Engineering a nanobody against Gallaecimonas arylamine N-acetyltransferase 1

The target was arylamine N-acetyltransferase 1 from Gallaecimonas: MLTKTQLQQYLDRLELDRPASLPQLHLAHLRHLPFENLDITFKRPIVLGHDPILGKLLNEQRGGFCYELNYGFYCLLRTLGFEVALIQARVFDGEGKPGPDFDHMLLKVEHAGQRWLADVGFGDSFQEPLALIEGEQREMGGRFLLSRQQEHWLMQRDDKAALLIDPRPRDLAEFTQMAAWHQGPSSHFTRKAICSMATASGRISLSDNQLLVTHQGERSTLAVRDEGHYRQLLAKHFQVQLPFADVAGWLAKWQ

The starting binder was a nanobody (VHH): QVQLQESGGGLVQAGGSLRLSCAVSGITISTNWMYWYRQAPGKQRELVAIIPKYVPPSYADSAKGRFTISRDNTKNTVYLQMDNLKPEDTAVYYCNAFKNGVQYWGQGTQVTVSS

Predicted starting complex, target first:
Amino acid sequence: MLTKTQLQQYLDRLELDRPASLPQLHLAHLRHLPFENLDITFKRPIVLGHDPILGKLLNEQRGGFCYELNYGFYCLLRTLGFEVALIQARVFDGEGKPGPDFDHMLLKVEHAGQRWLADVGFGDSFQEPLALIEGEQREMGGRFLLSRQQEHWLMQRDDKAALLIDPRPRDLAEFTQMAAWHQGPSSHFTRKAICSMATASGRISLSDNQLLVTHQGERSTLAVRDEGHYRQLLAKHFQVQLPFADVAGWLAKWQ
Amino acid sequence: QVQLQESGGGLVQAGGSLRLSCAVSGITISTNWMYWYRQAPGKQRELVAIIPKYVPPSYADSAKGRFTISRDNTKNTVYLQMDNLKPEDTAVYYCNAFKNGVQYWGQGTQVTVSS
Repeated sequence: MLTKTQLQQYLDRLELDRPASLPQLHLAHLRHLPFENLDITFKRPIVLGHDPILGKLLNEQRGGFCYELNYGFYCLLRTLGFEVALIQARVFDGEGKPGPDFDHMLLKVEHAGQRWLADVGFGDSFQEPLALIEGEQREMGGRFLLSRQQEHWLMQRDDKAALLIDPRPRDLAEFTQMAAWHQGPSSHFTRKAICSMATASGRISLSDNQLLVTHQGERSTLAVRDEGHYRQLLAKHFQVQLPFADVAGWLAKWQ
Repeated sequence: QVQLQESGGGLVQAGGSLRLSCAVSGITISTNWMYWYRQAPGKQRELVAIIPKYVPPSYADSAKGRFTISRDNTKNTVYLQMDNLKPEDTAVYYCNAFKNGVQYWGQGTQVTVSS
């Protein structure tokens, strides 16, 4: 549960007032709190806990990776009176193989007489909540096919397997081992610095030394000149301020 | 340009019925979440009914069993059938749509239920 102050801080970051619907909250979260792995890249340990996560999202003007973003959203939805649970999923790779349990966190929401999937932490995926029913659902993020597989749900996006979802409620602590693994040298999250966010016309991403903008299907890039420029782009496009004293060493690797 | 225009409000005695209409342009109602909200004097705007994508409609507790939201996709119009009206249903009723990060509201239609 959020405190009254935290709730107002969260809604301010989302640029929302009450009342706010589930689709409105979901899309606003994707457009105002970026997916970013910068703590991992700049070697600040991520601790999965209520206070560290909310402190980062609300007091440090940061985004986070899937566990942090979806836990924050879980707290927001609960405080707003939604019935919501943390759930885990296995993420499919480009060869169609599912990753391990707890590879991803997302949300199951009881709303409008129906169960919904919500996910503000995957990055580029569904932008509106998906009804947890079999069949195809189409929205701004693509075509999503949900099918039941015994006690699990398979989600396909644009005809490719994306998630194998376990709808059983979970506790934040159950994600701790996988979150630690994602901070280690074998994880793809340690290889590139990324900060990425949905926009009204597409997506904007700061990936290492490049700003990538997709606008109405057209892609453009801008080279990042130096640390000052990197920080300016984070502030301007993502409203992120980094607490790290020395980012230049990482950026010099691309020069 | 998106426009929503409510109609069908008015004065009715308790126990009576009204049917509100929301004519929509600029948004295809069959592919969007559509809502009815209401706002009584001195109170915050509250959700009354919702018709989501892909699933049946849902209602606030105060509306269940008395109100029915529906849509006519050929007329691009959303309806709120309100039966067994009570004085506490007195409010301005608003149609609402959400598209690509923007909320769209109609002008509202006044419903007044006398005892």

The site included the target's helical residues P23, Q24, L27 and R31, the loop at P19 to S21, and strand residues such as W116, Q137 and R138. The binder's CDR3 met the helical part, CDR2 lay against the strands, and W33 of CDR1 bridged the two. Numbering is sequential along each chain and follows no antibody scheme. All structures and binding effects were computed rather than measured, and may be mistaken. Each variant was compared with its parent, the best design up to that point.

The first mutation was F98L, at a CDR3 phenylalanine that rested on target P23, Q24 and L27. When it was modeled, the complex was stabilized, and this variant became the parent. Leucine kept target P23 and Q24 but gave up L27, while binder I50 gained contact with target A112. The smaller side chain may have let the nanobody settle more comfortably.

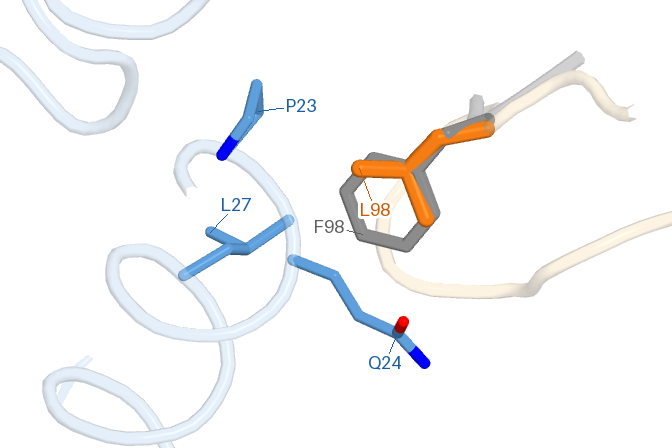
F98L beside target P23, Q24 and L27, with the old side chain gray, the new one orange and target residues blue. Dashes in these pictures mark polar contacts in a single prediction; the text counts only contacts that most of the models share.

The next variant combined Y35R, N100I and Q103S. In CDR1, Y35 had touched target S21, while in CDR3, N100 and Q103 had hydrogen bonded to target R31 and Q24, respectively. With these mutations, predicted binding weakened sharply. No reliable bound arrangement emerged, so the loss could not be traced to a particular contact.

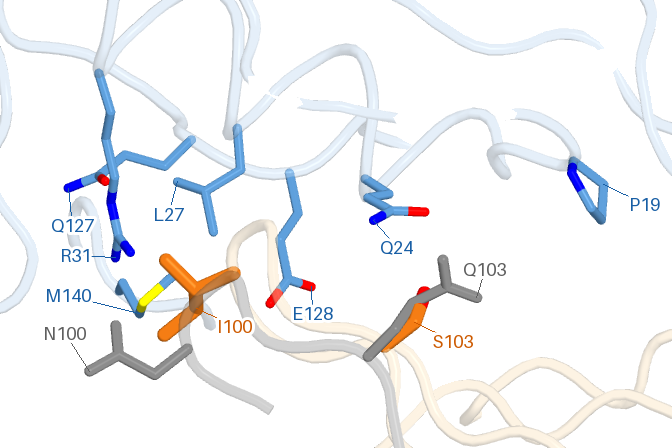
N100I and Q103S overlaid on the parent's pose, near target Q24, L27 and R31.

N100Y changed only the asparagine, whose backbone and side chain both bonded to target R31. Where it was made, the computed affinity slipped. Tyrosine kept the backbone bond and lay against target M140, but this packing apparently did not repay the lost side-chain bond. An amide oxygen is a natural acceptor for arginine's hydrogen bonds.

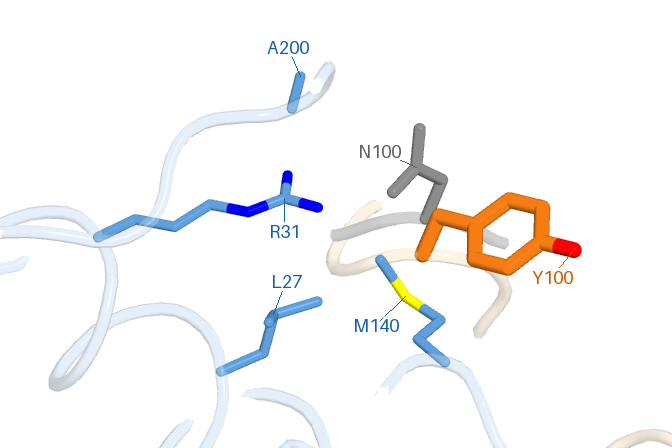
N100Y with target L27, R31, M140 and A200.

P52S, G101F and Q103N were made together. P52 in CDR2 had leaned on target W116, G101 in CDR3 had grazed target L27 and R31, and Q103 had bonded to target Q24. When the set was modeled, the complex was strongly destabilized. The binder could not be placed with confidence, leaving each mutation's share unknown.

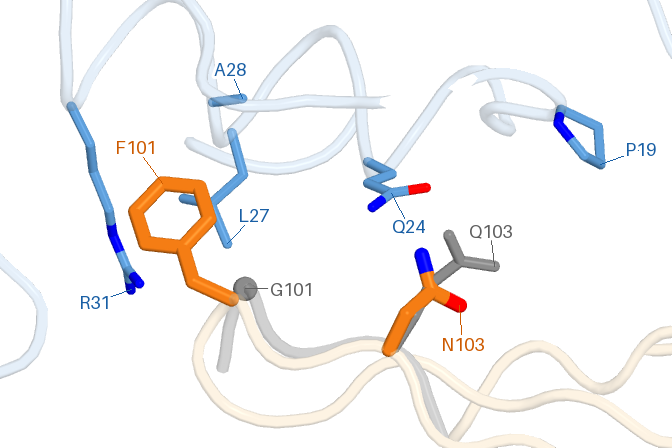
G101F and Q103N overlaid on the parent's pose, near target Q24, L27, A28 and R31.

Another variant carried I50S, N100Y and Q103Y, altering the CDR2 contact with target A112 and the CDR3 partners of target R31 and Q24. With these changes, binding was predicted to be much weaker. The model found no dependable pose. N100Y had been unfavorable alone, and the other mutations plausibly added to its cost.

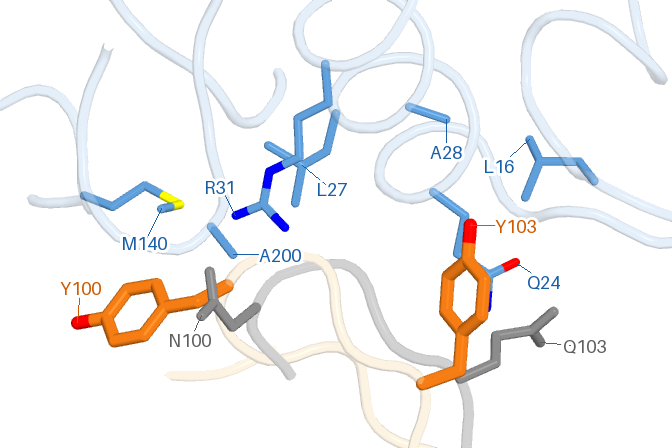
N100Y and Q103Y among target Q24, L27, R31 and M140.

Y35W, Y54H and V55T came next. Y35 had touched target S21. In CDR2, Y54 had lain on target Q137 and bonded to the backbone of target R138, and V55 had met target Q114 and W116. Where all three were replaced, the expected affinity fell steeply. The geometry was too uncertain to show why.

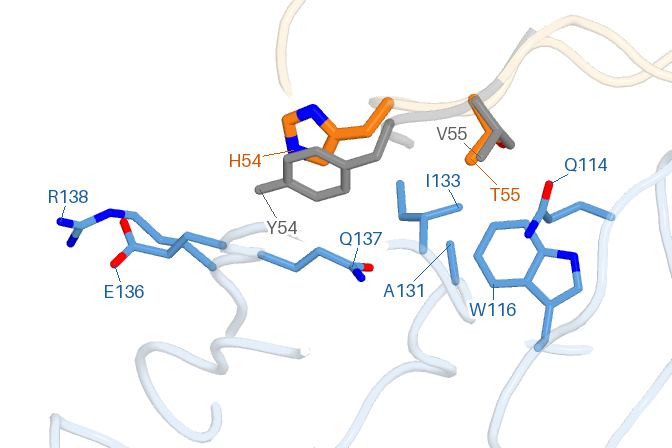
V55T and Y54H overlaid on the parent's pose, near target Q114, W116, Q137 and R138.

W33P, Y35R and G101N replaced the tryptophan spanning target P23, H111 and W116, the tyrosine on target S21, and the glycine near target L27 and R31. When they were modeled, the complex lost much of its stability. No convincing pose remained. Proline removes a broad aromatic surface and constrains the backbone, although its effect was not isolated here.

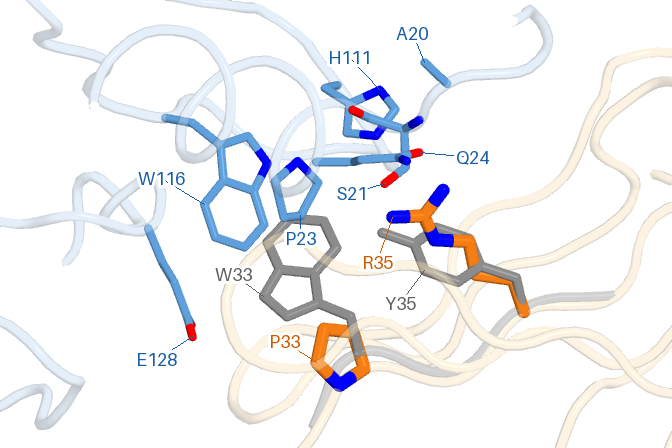
W33P and Y35R overlaid on the parent's pose, near target S21, P23, H111 and W116.

G101Q was then made alone, at the glycine that only brushed target L27 and R31. With this single mutation, predicted binding weakened greatly, and no trustworthy interface was found. Glycine fits tight spaces and adopts backbone angles that other residues resist, so the loop may have depended on its size or its flexibility.

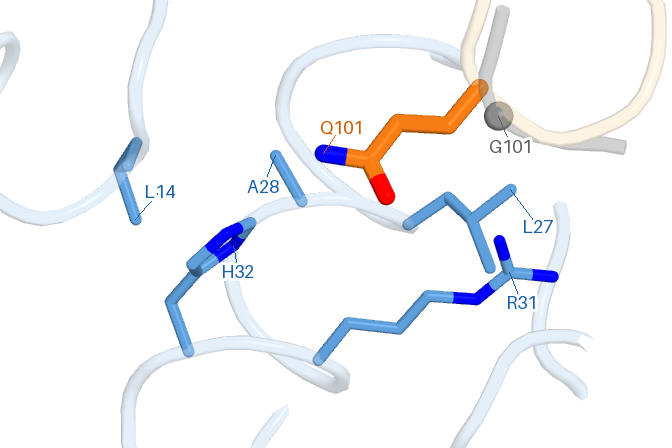
G101Q with target L27, A28, R31 and H32.

P52F, K53H and G101W changed the same glycine, the proline on target W116, and a CDR2 lysine that formed a salt bridge with target E128 and bonded to the backbone of target R138. Where these were combined, the computed affinity dropped sharply. The new contacts could not be assigned, though losing the glycine was again a possible cause.

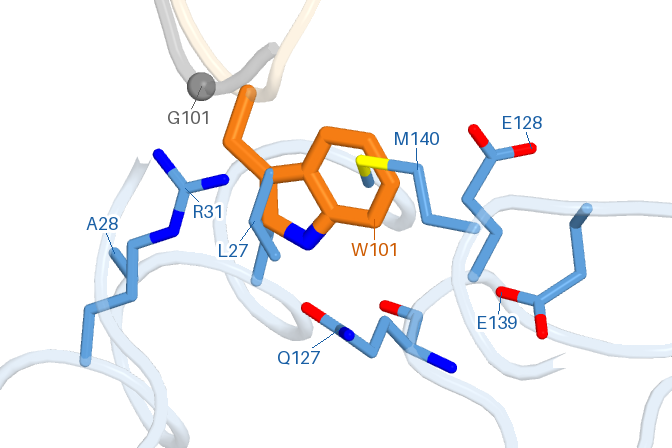
G101W overlaid on the parent's pose, near target L27, R31, E128 and M140.

P56T altered a CDR2 proline that had no persistent contact with the target. When it was modeled, the complex was destabilized. Threonine made no lasting contact either, so the interface offered no explanation. Proline's rigid ring may have helped to shape the loop.

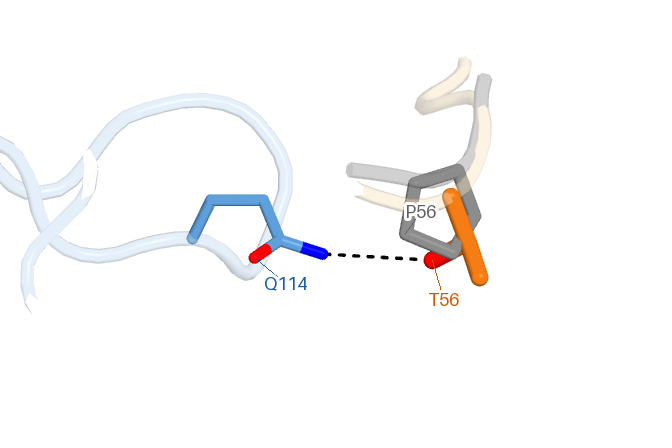
P56T with target Q114.

I50M, P52W and Q103H replaced residues that touched target A112, W116 and Q24, respectively. With these mutations, predicted binding held roughly steady, and the F98L parent was retained. M50 and W52 both met target W116, while H103 lay against target A20 and Q24 and bonded to target S21. Binder W33 and Y37 gained hydrogen bonds to target E128 and the A20 backbone, respectively, but packing on target H111, S21 and P19 was lost. Gains and losses seemed to cancel.

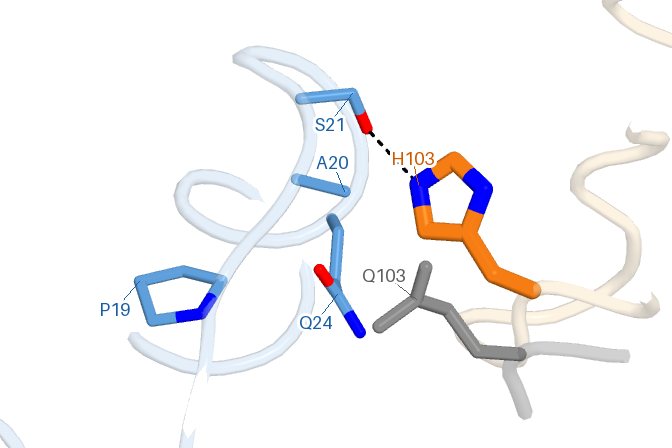
Q103H with target P19, A20, S21 and Q24.

Y54F removed the hydroxyl from the tyrosine that lay on target Q137 and bonded to the backbone of target R138. Where it was made, the expected affinity declined. Phenylalanine rested on target R138 instead, which in this parent probably did not make up for the lost hydrogen bond and packing.

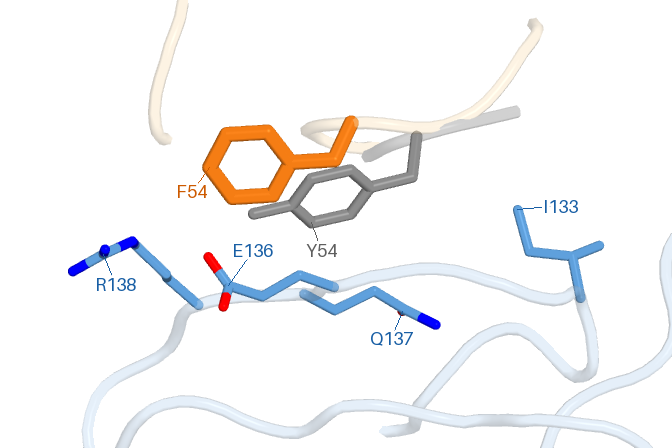
Y54F with target I133, E136, Q137 and R138.

I50L, Y54F and N100L coupled that mutation with changes at the partners of target A112 and R31. When this variant was modeled, the complex was severely destabilized, and its arrangement was uncertain. Neither F54 nor L100 could form its predecessor's side-chain hydrogen bond, which may have contributed.

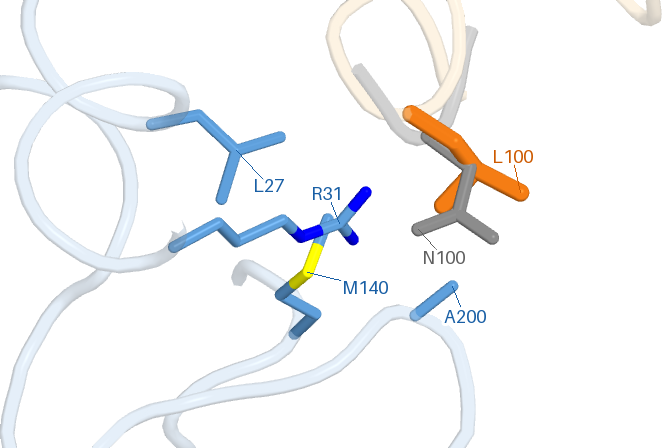
N100L with target L27, R31, M140 and A200.

Y35F, P52I and Y54F changed the residues on target S21, on target W116, and on target Q137 and R138. With this combination, predicted binding improved greatly, and the variant became the parent. F35 reached target P23 as well as S21, F54 covered target Q137 and R138, and I52 only skimmed target W116. Binder W33 left target H111 to pack against and bond to target E128, and framework L47 took up the H111 contact. Binder K53 lost its salt bridge, and Y37 its contact with target P19. Since Y54F alone had been unfavorable, the gain presumably required one or both companions, perhaps through a reseating of the whole binding face.

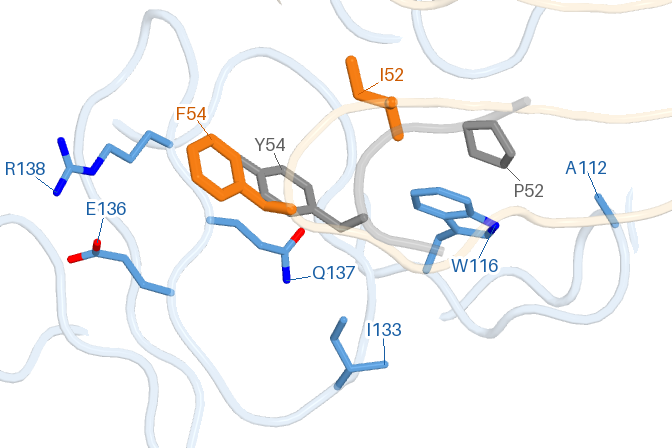
Y54F and P52I with target A112, W116, Q137 and R138.

F54R, L98M and G101S were introduced into this parent. F54 had covered target Q137 and R138, L98 had touched target P23 and Q24, and the G101 backbone now bonded to target Q24. Where these mutations were made, the computed affinity fell a long way. Yet R54 formed a salt bridge with target E128 and bonded to the backbone of target P129, M98 kept the leucine's contacts, and S101 kept its backbone bond while touching target L27. These contacts did not explain the loss. Strain from replacing glycine, or the cost of stripping water from arginine, may have outweighed them.

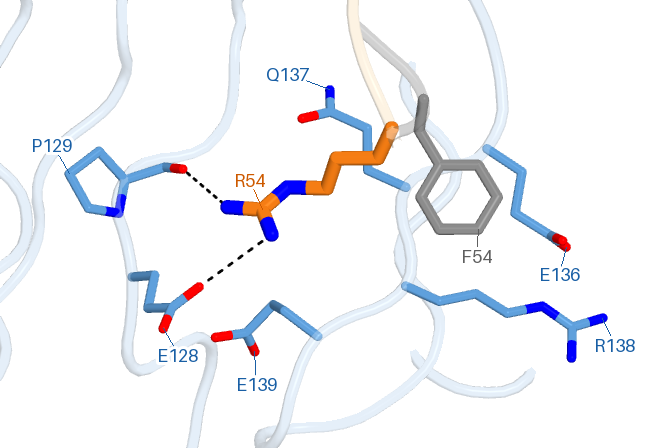
F54R with target E128, P129, Q137 and E139.

Q103E replaced a glutamine that lay against target Q24 and bonded both to it and to the backbone of target P19. When it was modeled, the complex was strongly destabilized. Glutamate kept the packing but lost the hydrogen bonds. The likely reason was that a carboxylate, unlike an amide, cannot donate a hydrogen bond to a backbone carbonyl.

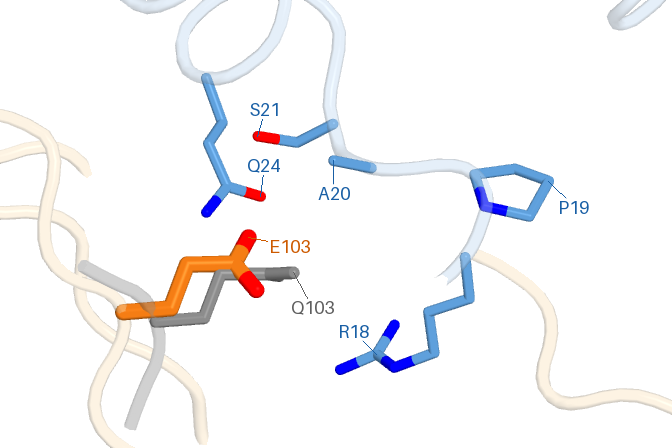
Q103E with target R18, P19, S21 and Q24.

The best design overall carried Y35F, P52I, Y54F and F98L. It had a confidently modeled interface and was predicted to bind far better than the starting nanobody.

Its sequence was: QVQLQESGGGLVQAGGSLRLSCAVSGITISTNWMFWYRQAPGKQRELVAIIIKFVPPSYADSAKGRFTISRDNTKNTVYLQMDNLKPEDTAVYYCNALKNGVQYWGQGTQVTVSS

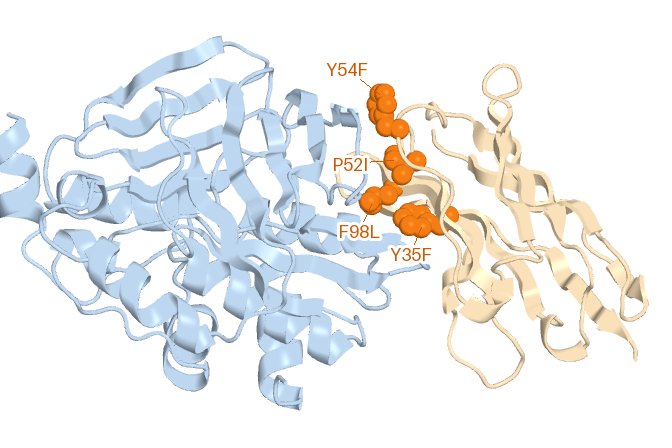
The final complex, with the target pale blue, the binder pale orange and the side chains that differ from the start as orange spheres.

Taken together, the predictions favored a largely nonpolar binding face. Binder W33, F35 and L98 gathered around target P23, with the tryptophan also reaching target W116 and E128, and leucine preferred to phenylalanine at 98. Binder F54 covered target Q137 and R138, but was favored only in the company of F35 and I52. Further support came from binder L47 on target H111, I50 and S58 on target A112, V55 on target A131, and backbone bonds from Y59 to target A112 and G113.

In CDR3, the predictions favored neutral amides, with N100 facing target R31 and Q103 facing target Q24 and the P19 backbone, although histidine at 103 was tolerated in one combination. They argued against an acid at 103, a bulky or nonpolar residue at 100, and replacing G101 or P56, which seemed to matter more than their light or absent contacts suggested.